# Designing a Minibinder for an EfeO-Type Cupredoxin-Like Domain

How can a small helical protein grip a patch of loops where greasy methionine and phenylalanine side chains lie among histidines, charged residues and backbone groups? Covering the nonpolar surface excludes water, but any polar group buried along with it needs a new partner. That was the problem posed by this EfeO-type cupredoxin-like domain-containing protein from Acidobacteriota.

Target sequence: MGLVAVERPKPKTHTVIIEGMRFQPESLTVARGDTIVWVNKDMFPHTATSEGGRFDSQSIQAEKSWTFTAGKKGEFAYTCTFHPTMKAVLYVK

Starting binder, 65 residues: SEFNFDPEIERIIRGVSDDPEKVRKFYRQAALAYRAMTAEGKSRAEIVRYIRMSAEVQRRKYGGR

Co-folded model of the target and the binder:
Amino acid sequence: MGLVAVERPKPKTHTVIIEGMRFQPESLTVARGDTIVWVNKDMFPHTATSEGGRFDSQSIQAEKSWTFTAGKKGEFAYTCTFHPTMKAVLYVK
Amino acid sequence: SEFNFDPEIERIIRGVSDDPEKVRKFYRQAALAYRAMTAEGKSRAEIVRYIRMSAEVQRRKYGGR
């Protein structure tokens, strides 16, 4: 067989479900280059808005989704701005 | 235990869809939203508006105008 795995590591896609006024999971670790899809399963709009402005989905309408590509390592706490008590953290390694 | 909405909100929720399962889901989520927004210091008017606007979006999905 060949010398080397010829395939570059492919970006993974991770899903965060928004349902019951919660992010699921509330803690997610991804690699740089991965994508995250927030899927709003509530019948109400939500946002995924990071502290410090790294990402802001704006309004994710009911039954819609938003996709973000993780480009910078770090720890990014985020909330829904309609419901600041909805909290989660994205770790990018 | 059950969340007791005033008659205005009850009417909004009951009108969200002809599908009883969707009405039930909307009711549960409206109760969660109301409690969360109250704890966050939102006014009743803000909460009602959020529920109403959300219900209107849902109605467009399932019925005529």
């Amino acid at each position: 067989m060949g010398l080397v795995a010829v395939e570059r590591p492919k970006p993974k896609t991770h899903t965060v479900i928004i349902e019951g006024m919660r992010f699921q999971p509330e803690s997610l670790t991804v690699a740089r280059g991965d994508t995250i899809v927030w899927v709003n399963k509530d019948m109400f709009p939500h946002t995924a808005t990071s502290e410090g402005g790294r990402f802001d989905s704006q309004s994710i309408q009911a039954e819609k989704s938003w996709t973000f590509t993780a480009g910078k390592k770090g720890e990014f706490a985020y909330t829904c701005t309609f419901h600041p008590t909805m909290k989660a953290v994205l770790y990018v390694k | 235990s059950e969340f007791n909405f005033d008659p205005e909100i009850e009417r909004i929720i009951r009108g969200v869809s002809d599908d009883p399962e969707k009405v039930r889901k909307f009711y549960r989520q409206a109760a969660l939203a109301y409690r969360a927004m109250t704890a966050e210091g939102k006014s009743r008017a803000e909460i009602v508006r959020y529920i109403r606007m959300s219900a209107e979006v849902q109605r467009r999905k399932y019925g005529g105008r």

All structures and binding changes here were a computational model's predictions, not experimental observations. The starting binder met the target through its second helix (including positions 25 to 40) and its third (including 50 to 61). Each step modified the best design so far.

## Step 1: Trp25, Arg29 and Gln36

For tryptophan in place of Lys25, arginine in place of Gln29 and glutamine in place of Ala36, the predicted binding verdict was strongly unfavorable. Lys25 had hydrogen-bonded to the target's Lys41 backbone, and Gln29 to its Asp42 and Met43 backbone. Larger side chains may have crowded this loop, but the variant could not be placed reliably, leaving the cause unresolved.

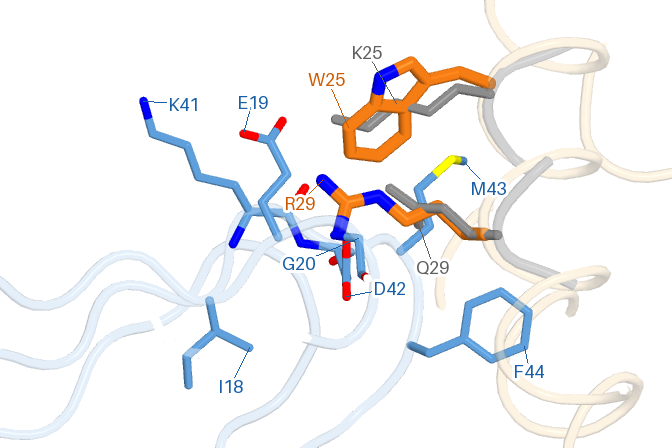
Trp25 and Arg29 overlaid on the earlier pose near target Lys41 to Phe44, with old side chains gray, new ones orange and target residues blue. The close-ups each come from a single predicted structure, whose polar contacts are dashed; the text counts only contacts that most of the models share.

## Step 2: Ser50

Serine in place of Tyr50 was likely a setback, by the model's estimate. The tyrosine had packed against the target's Phe44, Pro45, Phe82 and His83, and hydrogen-bonded to His83 and the Pro45 backbone. Serine only grazed Phe44. It kept a hydroxyl, but apparently lacked the reach to use it and the bulk to fill the site.

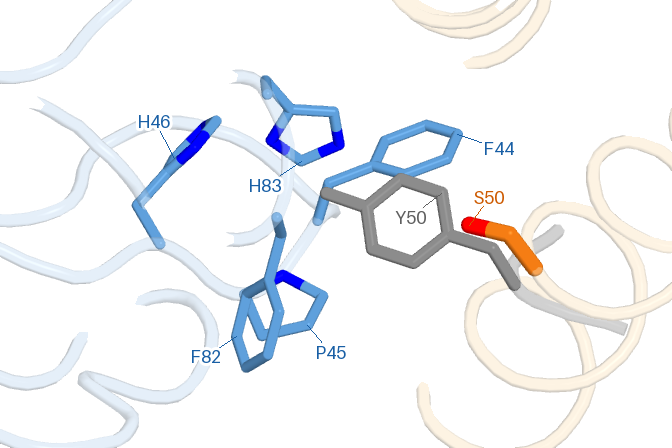
Serine in place of Tyr50, with target Phe44, Pro45, Phe82 and His83.

## Step 3: His22, Asp50 and Arg61

Against the best design so far, the variant with histidine in place of Lys22, aspartate in place of Tyr50 and arginine in place of Lys61 ranked far lower for predicted binding. His22 packed against the target's Met43, and Arg61 preserved a salt bridge to its Glu63. Asp50 hydrogen-bonded to target His83 but lost the ring's packing. A charge among nonpolar residues was a plausible cost, though it was not tested alone.

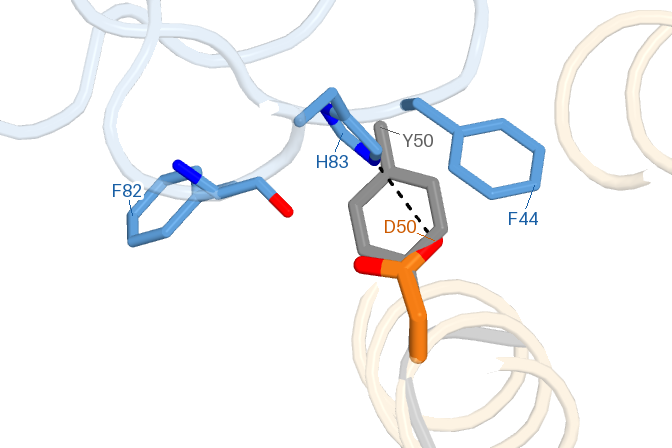
Aspartate in place of Tyr50 near target Phe44, Phe82 and His83, with the old binder overlaid on the new pose.

## Step 4: Tyr26, Tyr30, Tyr33 and His50

Next came tyrosine in place of each of Phe26, Ala30 and Ala33, with histidine in place of Tyr50. The computed verdict was a large loss. The alanines had rested against the target's Phe44 and Met21, where there may have been little room for rings. No dependable binding arrangement emerged to check that idea.

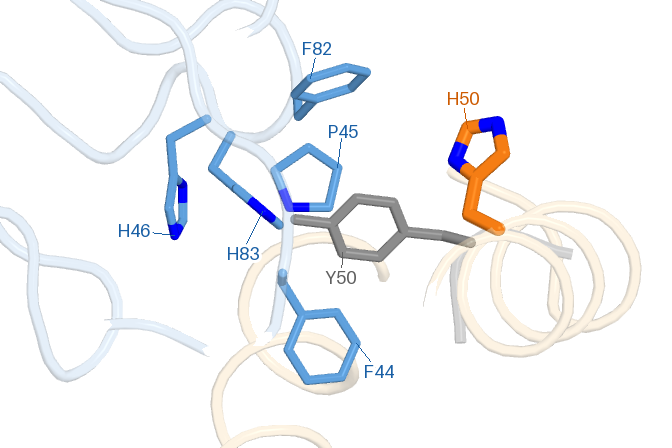
Histidine in place of Tyr50, overlaid on the earlier pose near target Phe44, Pro45, Phe82 and His83.

## Step 5: Asn33

Carrying asparagine in place of Ala33, the binder improved in predicted binding. Alanine had packed only against the target's Met21, whereas asparagine also reached Phe44 and hydrogen-bonded to His83. A compact amide seemingly suited this mixed surface, even though the binder's Lys25 and Gln29 lost their hydrogen bonds to target Lys41 and Asp42. This became the best design so far.

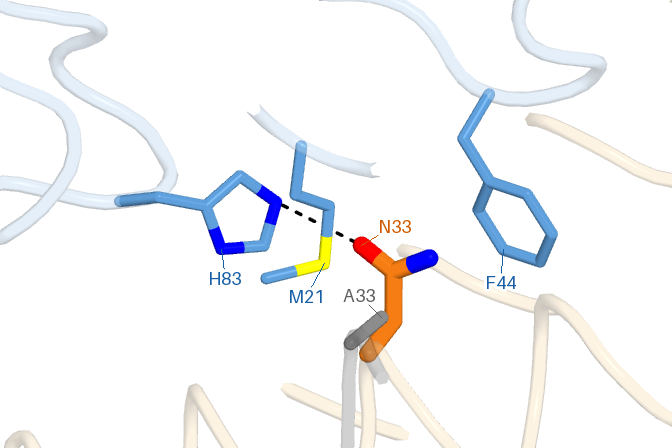
Asparagine in place of Ala33, with target Met21, Phe44 and His83.

## Step 6: Arg25, Glu29, Met36 and Ala54

With arginine in place of Lys25, glutamate in place of Gln29, methionine in place of Ala36 and alanine in place of Ser54, the binder was expected to bind better. Arg25 restored the hydrogen bond to the target's Lys41 backbone. Met36 extended the packing from target Met21 to His83, while Ala54 offered Phe44 a nonpolar neighbor. Glu29 kept glutamine's contacts but brought a like charge near target Asp42. All four were carried forward, their separate contributions unknown.

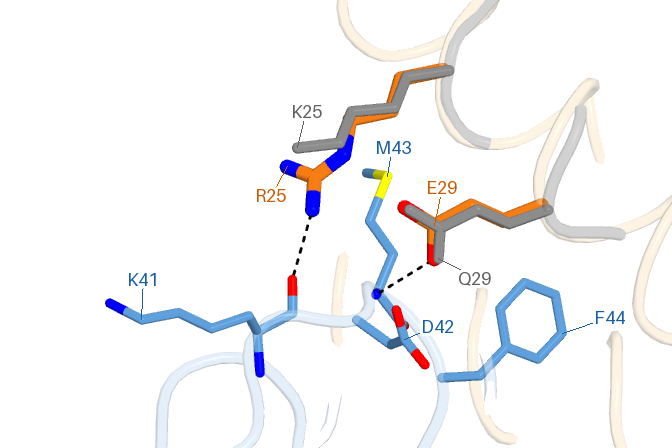
Arg25 and Glu29 in place of lysine and glutamine, with target Lys41, Asp42, Met43 and Phe44.

## Step 7: Arg26, Phe32, Asn40 and Asp61

For arginine in place of Phe26, phenylalanine in place of Leu32, asparagine in place of Glu40 and aspartate in place of Lys61, the predicted verdict was heavily unfavorable. The complex could not be modelled with confidence. Possible costs included a charge against the target's Met43 and Phe44, and repulsion from its Glu63, formerly the salt-bridge partner of Lys61.

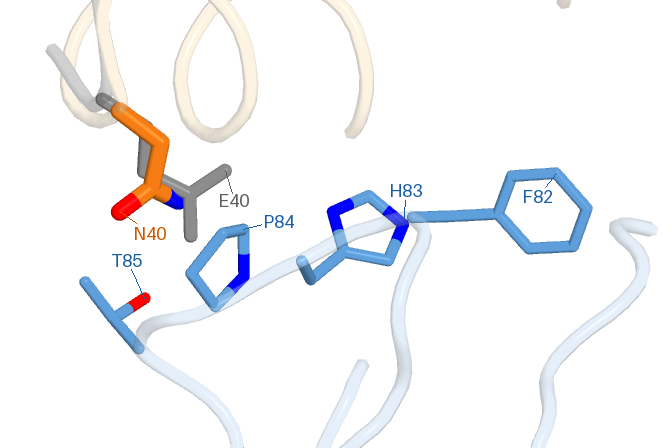
Asparagine in place of Glu40, overlaid on the earlier pose near target His83, Pro84 and Thr85.

## Step 8: Gly26

Glycine in place of Phe26 was predicted to be a setback. The ring had lain against the target's Met43 and Phe44, which glycine scarcely reached. Lost nonpolar packing was the natural explanation, although glycine can also loosen a helix.

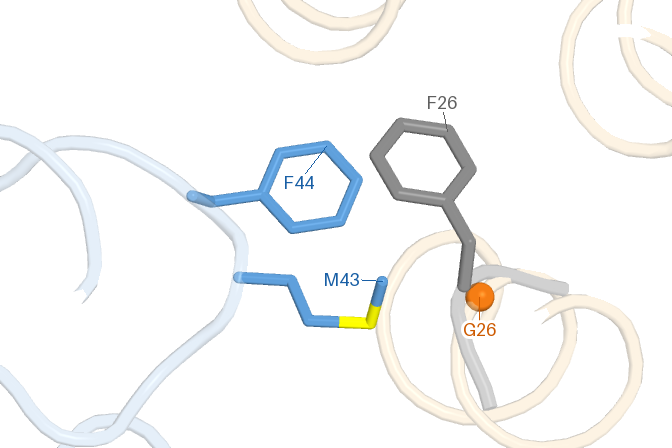
Glycine in place of Phe26, with target Met43 and Phe44.

## Step 9: Ala33, Ile58 and Leu61

Compared with the best design so far, the variant with alanine in place of Asn33, isoleucine in place of Gln58 and leucine in place of Lys61 ranked higher for predicted binding. All three were kept.

Position 33 gave up its hydrogen bond to the target's His83. Ile58 packed against target Met43 without glutamine's backbone hydrogen bond, and Leu61 against Glu63 without lysine's salt bridge or its bond to the Ala62 backbone. Exposed polar pairs compete with water, so nonpolar packing may have been worth more, but the contacts alone did not explain the gain. Nor did it show that alanine itself beat asparagine, which had helped in step 5.

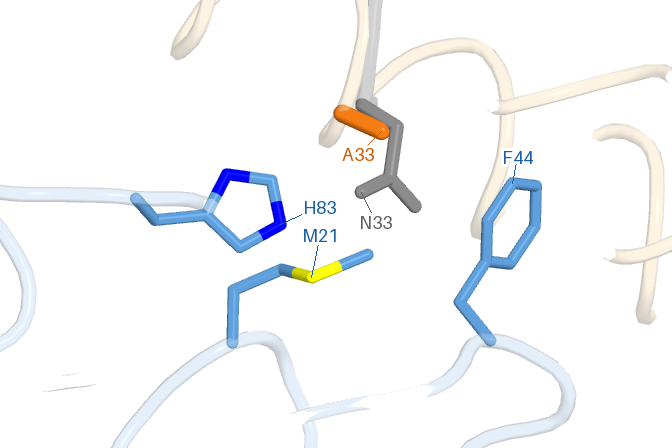
Alanine in place of Asn33, with target Met21, Phe44 and His83.

## Step 10: Pro26, Gln29, Pro40 and Ile61

This step put proline in place of both Phe26 and Glu40, glutamine in place of Glu29 and isoleucine in place of Leu61. The modelled verdict was a steep loss, with no trustworthy placement on the target. Proline cannot donate a backbone hydrogen bond, so the prolines may have distorted the second helix, which covered the target's Met43, Phe44 and His83.

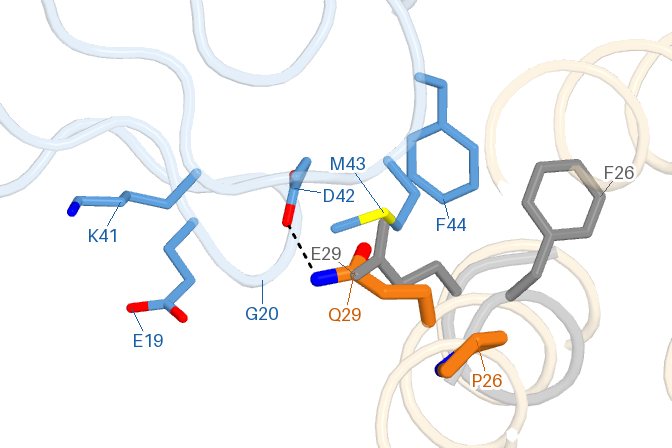
Pro26 and Gln29 overlaid on the earlier pose near target Asp42, Met43 and Phe44.

## Step 11: Leu26, Met29 and Asn61

Carrying leucine in place of Phe26, methionine in place of Glu29 and asparagine in place of Leu61, the binder was greatly impaired in predicted binding. Leu26 still touched the target's Met43 and Phe44. Met29 removed the like-charge pairing with target Asp42 but lost the hydrogen bond to the Met43 backbone, and Asn61 made no lasting contact. Relieving the repulsion evidently did not compensate for the other changes.

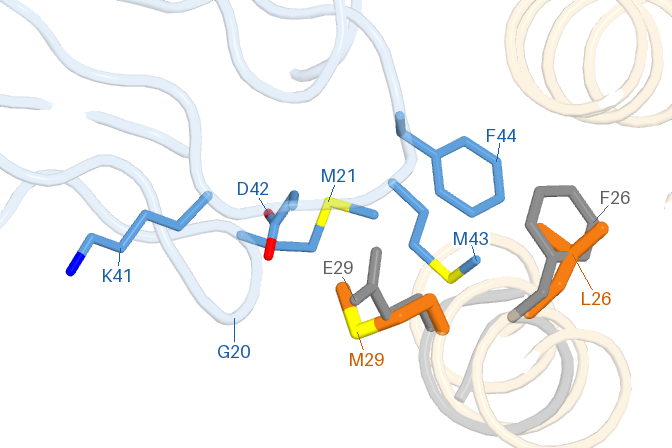
Leu26 and Met29 in place of phenylalanine and glutamate, with target Met21, Asp42, Met43 and Phe44.

## Step 12: Ser40

With serine in place of Glu40, the binder was expected to bind about as well as before. Glutamate had packed along the target's His83, Pro84 and Thr85, hydrogen-bonding to the threonine's side chain and backbone. Serine touched only Pro84. Those bonds perhaps just repaid the cost of taking water away from a carboxylate. Glu40 stayed.

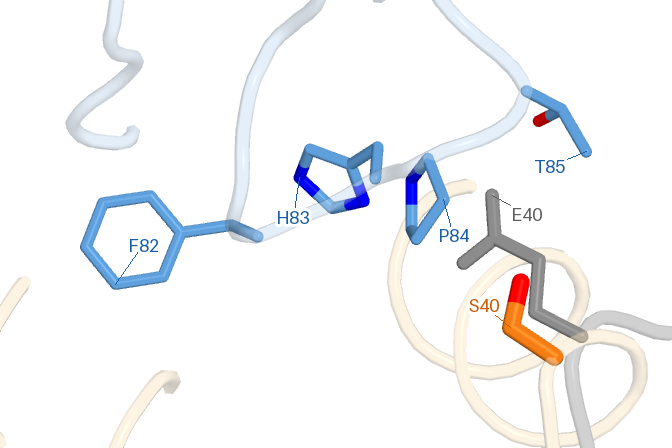
Serine in place of Glu40, with target His83, Pro84 and Thr85.

## Step 13: Tyr29, Phe37, Val50 and Phe62

For tyrosine in place of Glu29, phenylalanine in place of Met37, valine in place of Tyr50 and phenylalanine in place of Tyr62, the computed verdict was sharply unfavorable. Valine and phenylalanine lacked the hydroxyls through which Tyr50 had engaged the target's Pro45 and His83, and Tyr62 its Glu63. The variant's position was too uncertain to assign a cause.

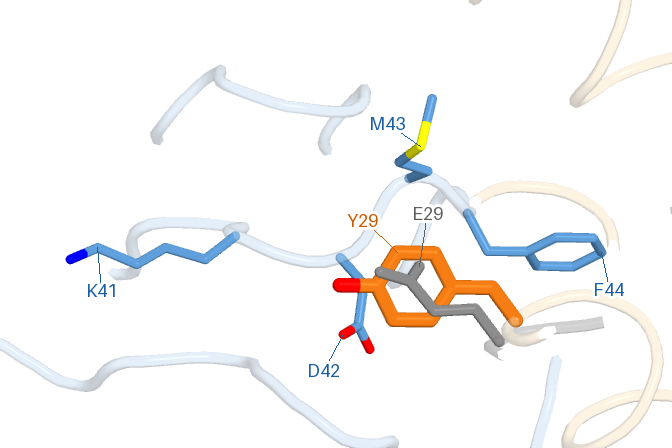
Tyrosine in place of Glu29, with target Asp42, Met43 and Phe44.

## Step 14: Phe50

Phenylalanine in place of Tyr50 was likely a setback for computed binding. The ring still packed against the target's Phe44, Pro45, Phe82 and His83, but the hydrogen bonds to the Pro45 backbone and His83 disappeared. Taken with Ser50, this suggested that the site needed both a ring and a hydroxyl at its tip.

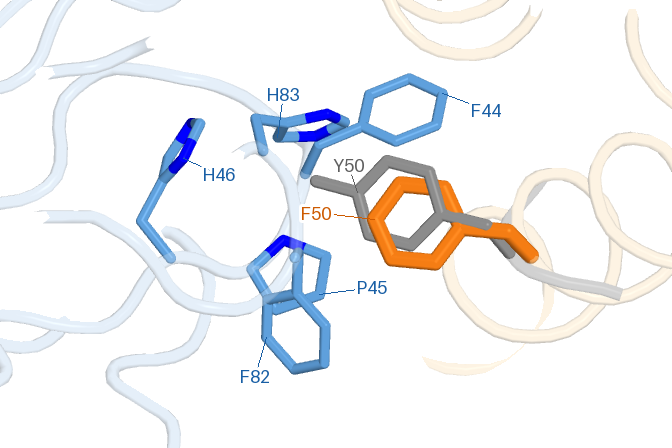
Phenylalanine in place of Tyr50, with target Phe44, Pro45, Phe82 and His83.

## Step 15: Gly26

Tried again on the current best design, glycine in place of Phe26 ranked far lower for predicted binding. Contact with the target's Met43 and Phe44 again dwindled. This time the binder's Ala30 also lost target Phe44 and its Leu61 lost Glu63, while Glu29 gained a hydrogen bond to the Phe44 backbone. The ring may therefore have helped seat its neighbors too.

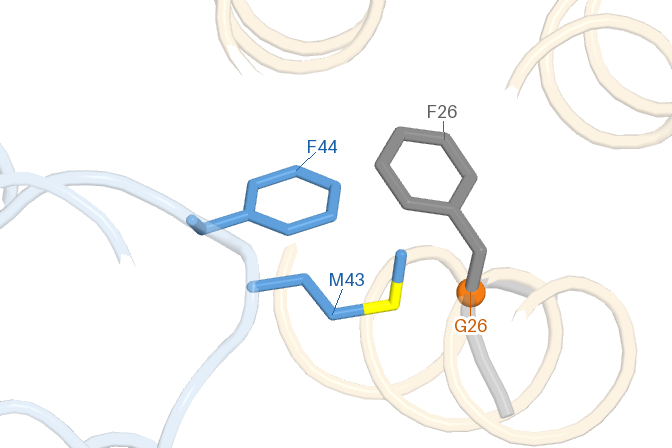
Glycine in place of Phe26, with target Met43 and Phe44.

## Step 16: Ala29, Ser37 and Arg62

With alanine in place of Glu29, serine in place of Met37 and arginine in place of Tyr62, the predicted verdict was a large loss. Ala29 kept contact only with the target's Phe44, losing the Met43 backbone hydrogen bond. Ser37 merely brushed target His83, and Arg62, despite its complementary charge, did not hold on to Glu63. New hydrogen bonds to target His83 and the Phe82 backbone apparently could not offset these losses.

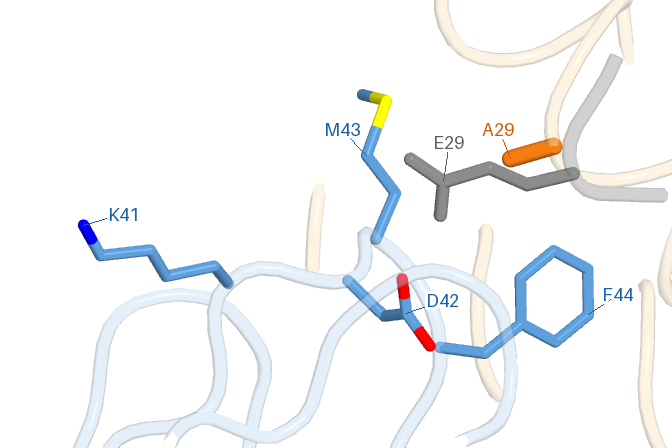
Alanine in place of Glu29, with target Asp42, Met43 and Phe44.

## The resulting design

The best design overall came from step 9. It had a confidently modelled interface and was predicted to bind far better than the start, from which it differed by Arg25, Glu29, Met36, Ala54, Ile58 and Leu61.

Final sequence: SEFNFDPEIERIIRGVSDDPEKVRRFYREAALAYRMMTAEGKSRAEIVRYIRMAAEVIRRLYGGR

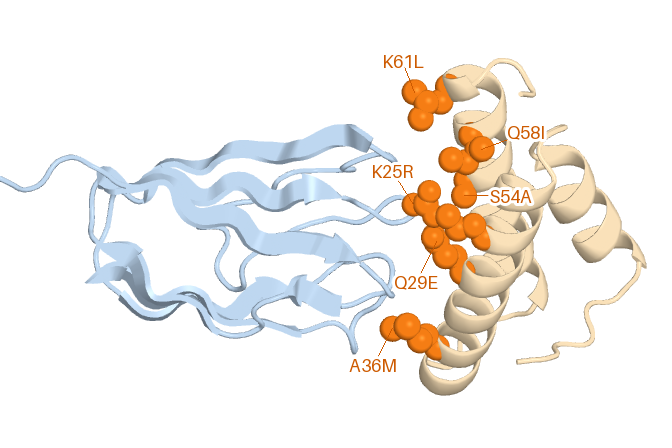
The whole final complex, with the target pale blue, the binder pale orange and side chains that differ from the start as orange spheres.

## What this target wanted from a binder

The predictions favored nonpolar cover for the target's Met43 and Phe44, with hydrogen bonds at selected places. The clearest evidence concerned the binder's Phe26, whose bulk covered that pair, and Tyr50, whose ring packed among target Phe44, Pro45, Phe82 and His83 while its hydroxyl supplied hydrogen bonds.

Support for other binder positions came mostly from combined substitutions. The favored designs had glutamine or glutamate at 29 to reach the target's Met43 backbone, arginine at 25 for its Lys41 backbone, and methionines at 36 and 37 against its His83. Small residues at 30 and 54 lay against target Phe44, and aliphatic ones at 58 and 61 against Met43 and Glu63. Position 33 accommodated alanine or asparagine, and position 40 tolerated serine. The salt bridge from 61 was dispensable.

The predictions argued against removing the side chain at 26 or either the ring or the hydroxyl at 50. More tentatively, they disfavored prolines in the second helix, charges at 26 or 50, bulky rings at 30 and 33, and side chains at 29 that gave up the backbone hydrogen bond.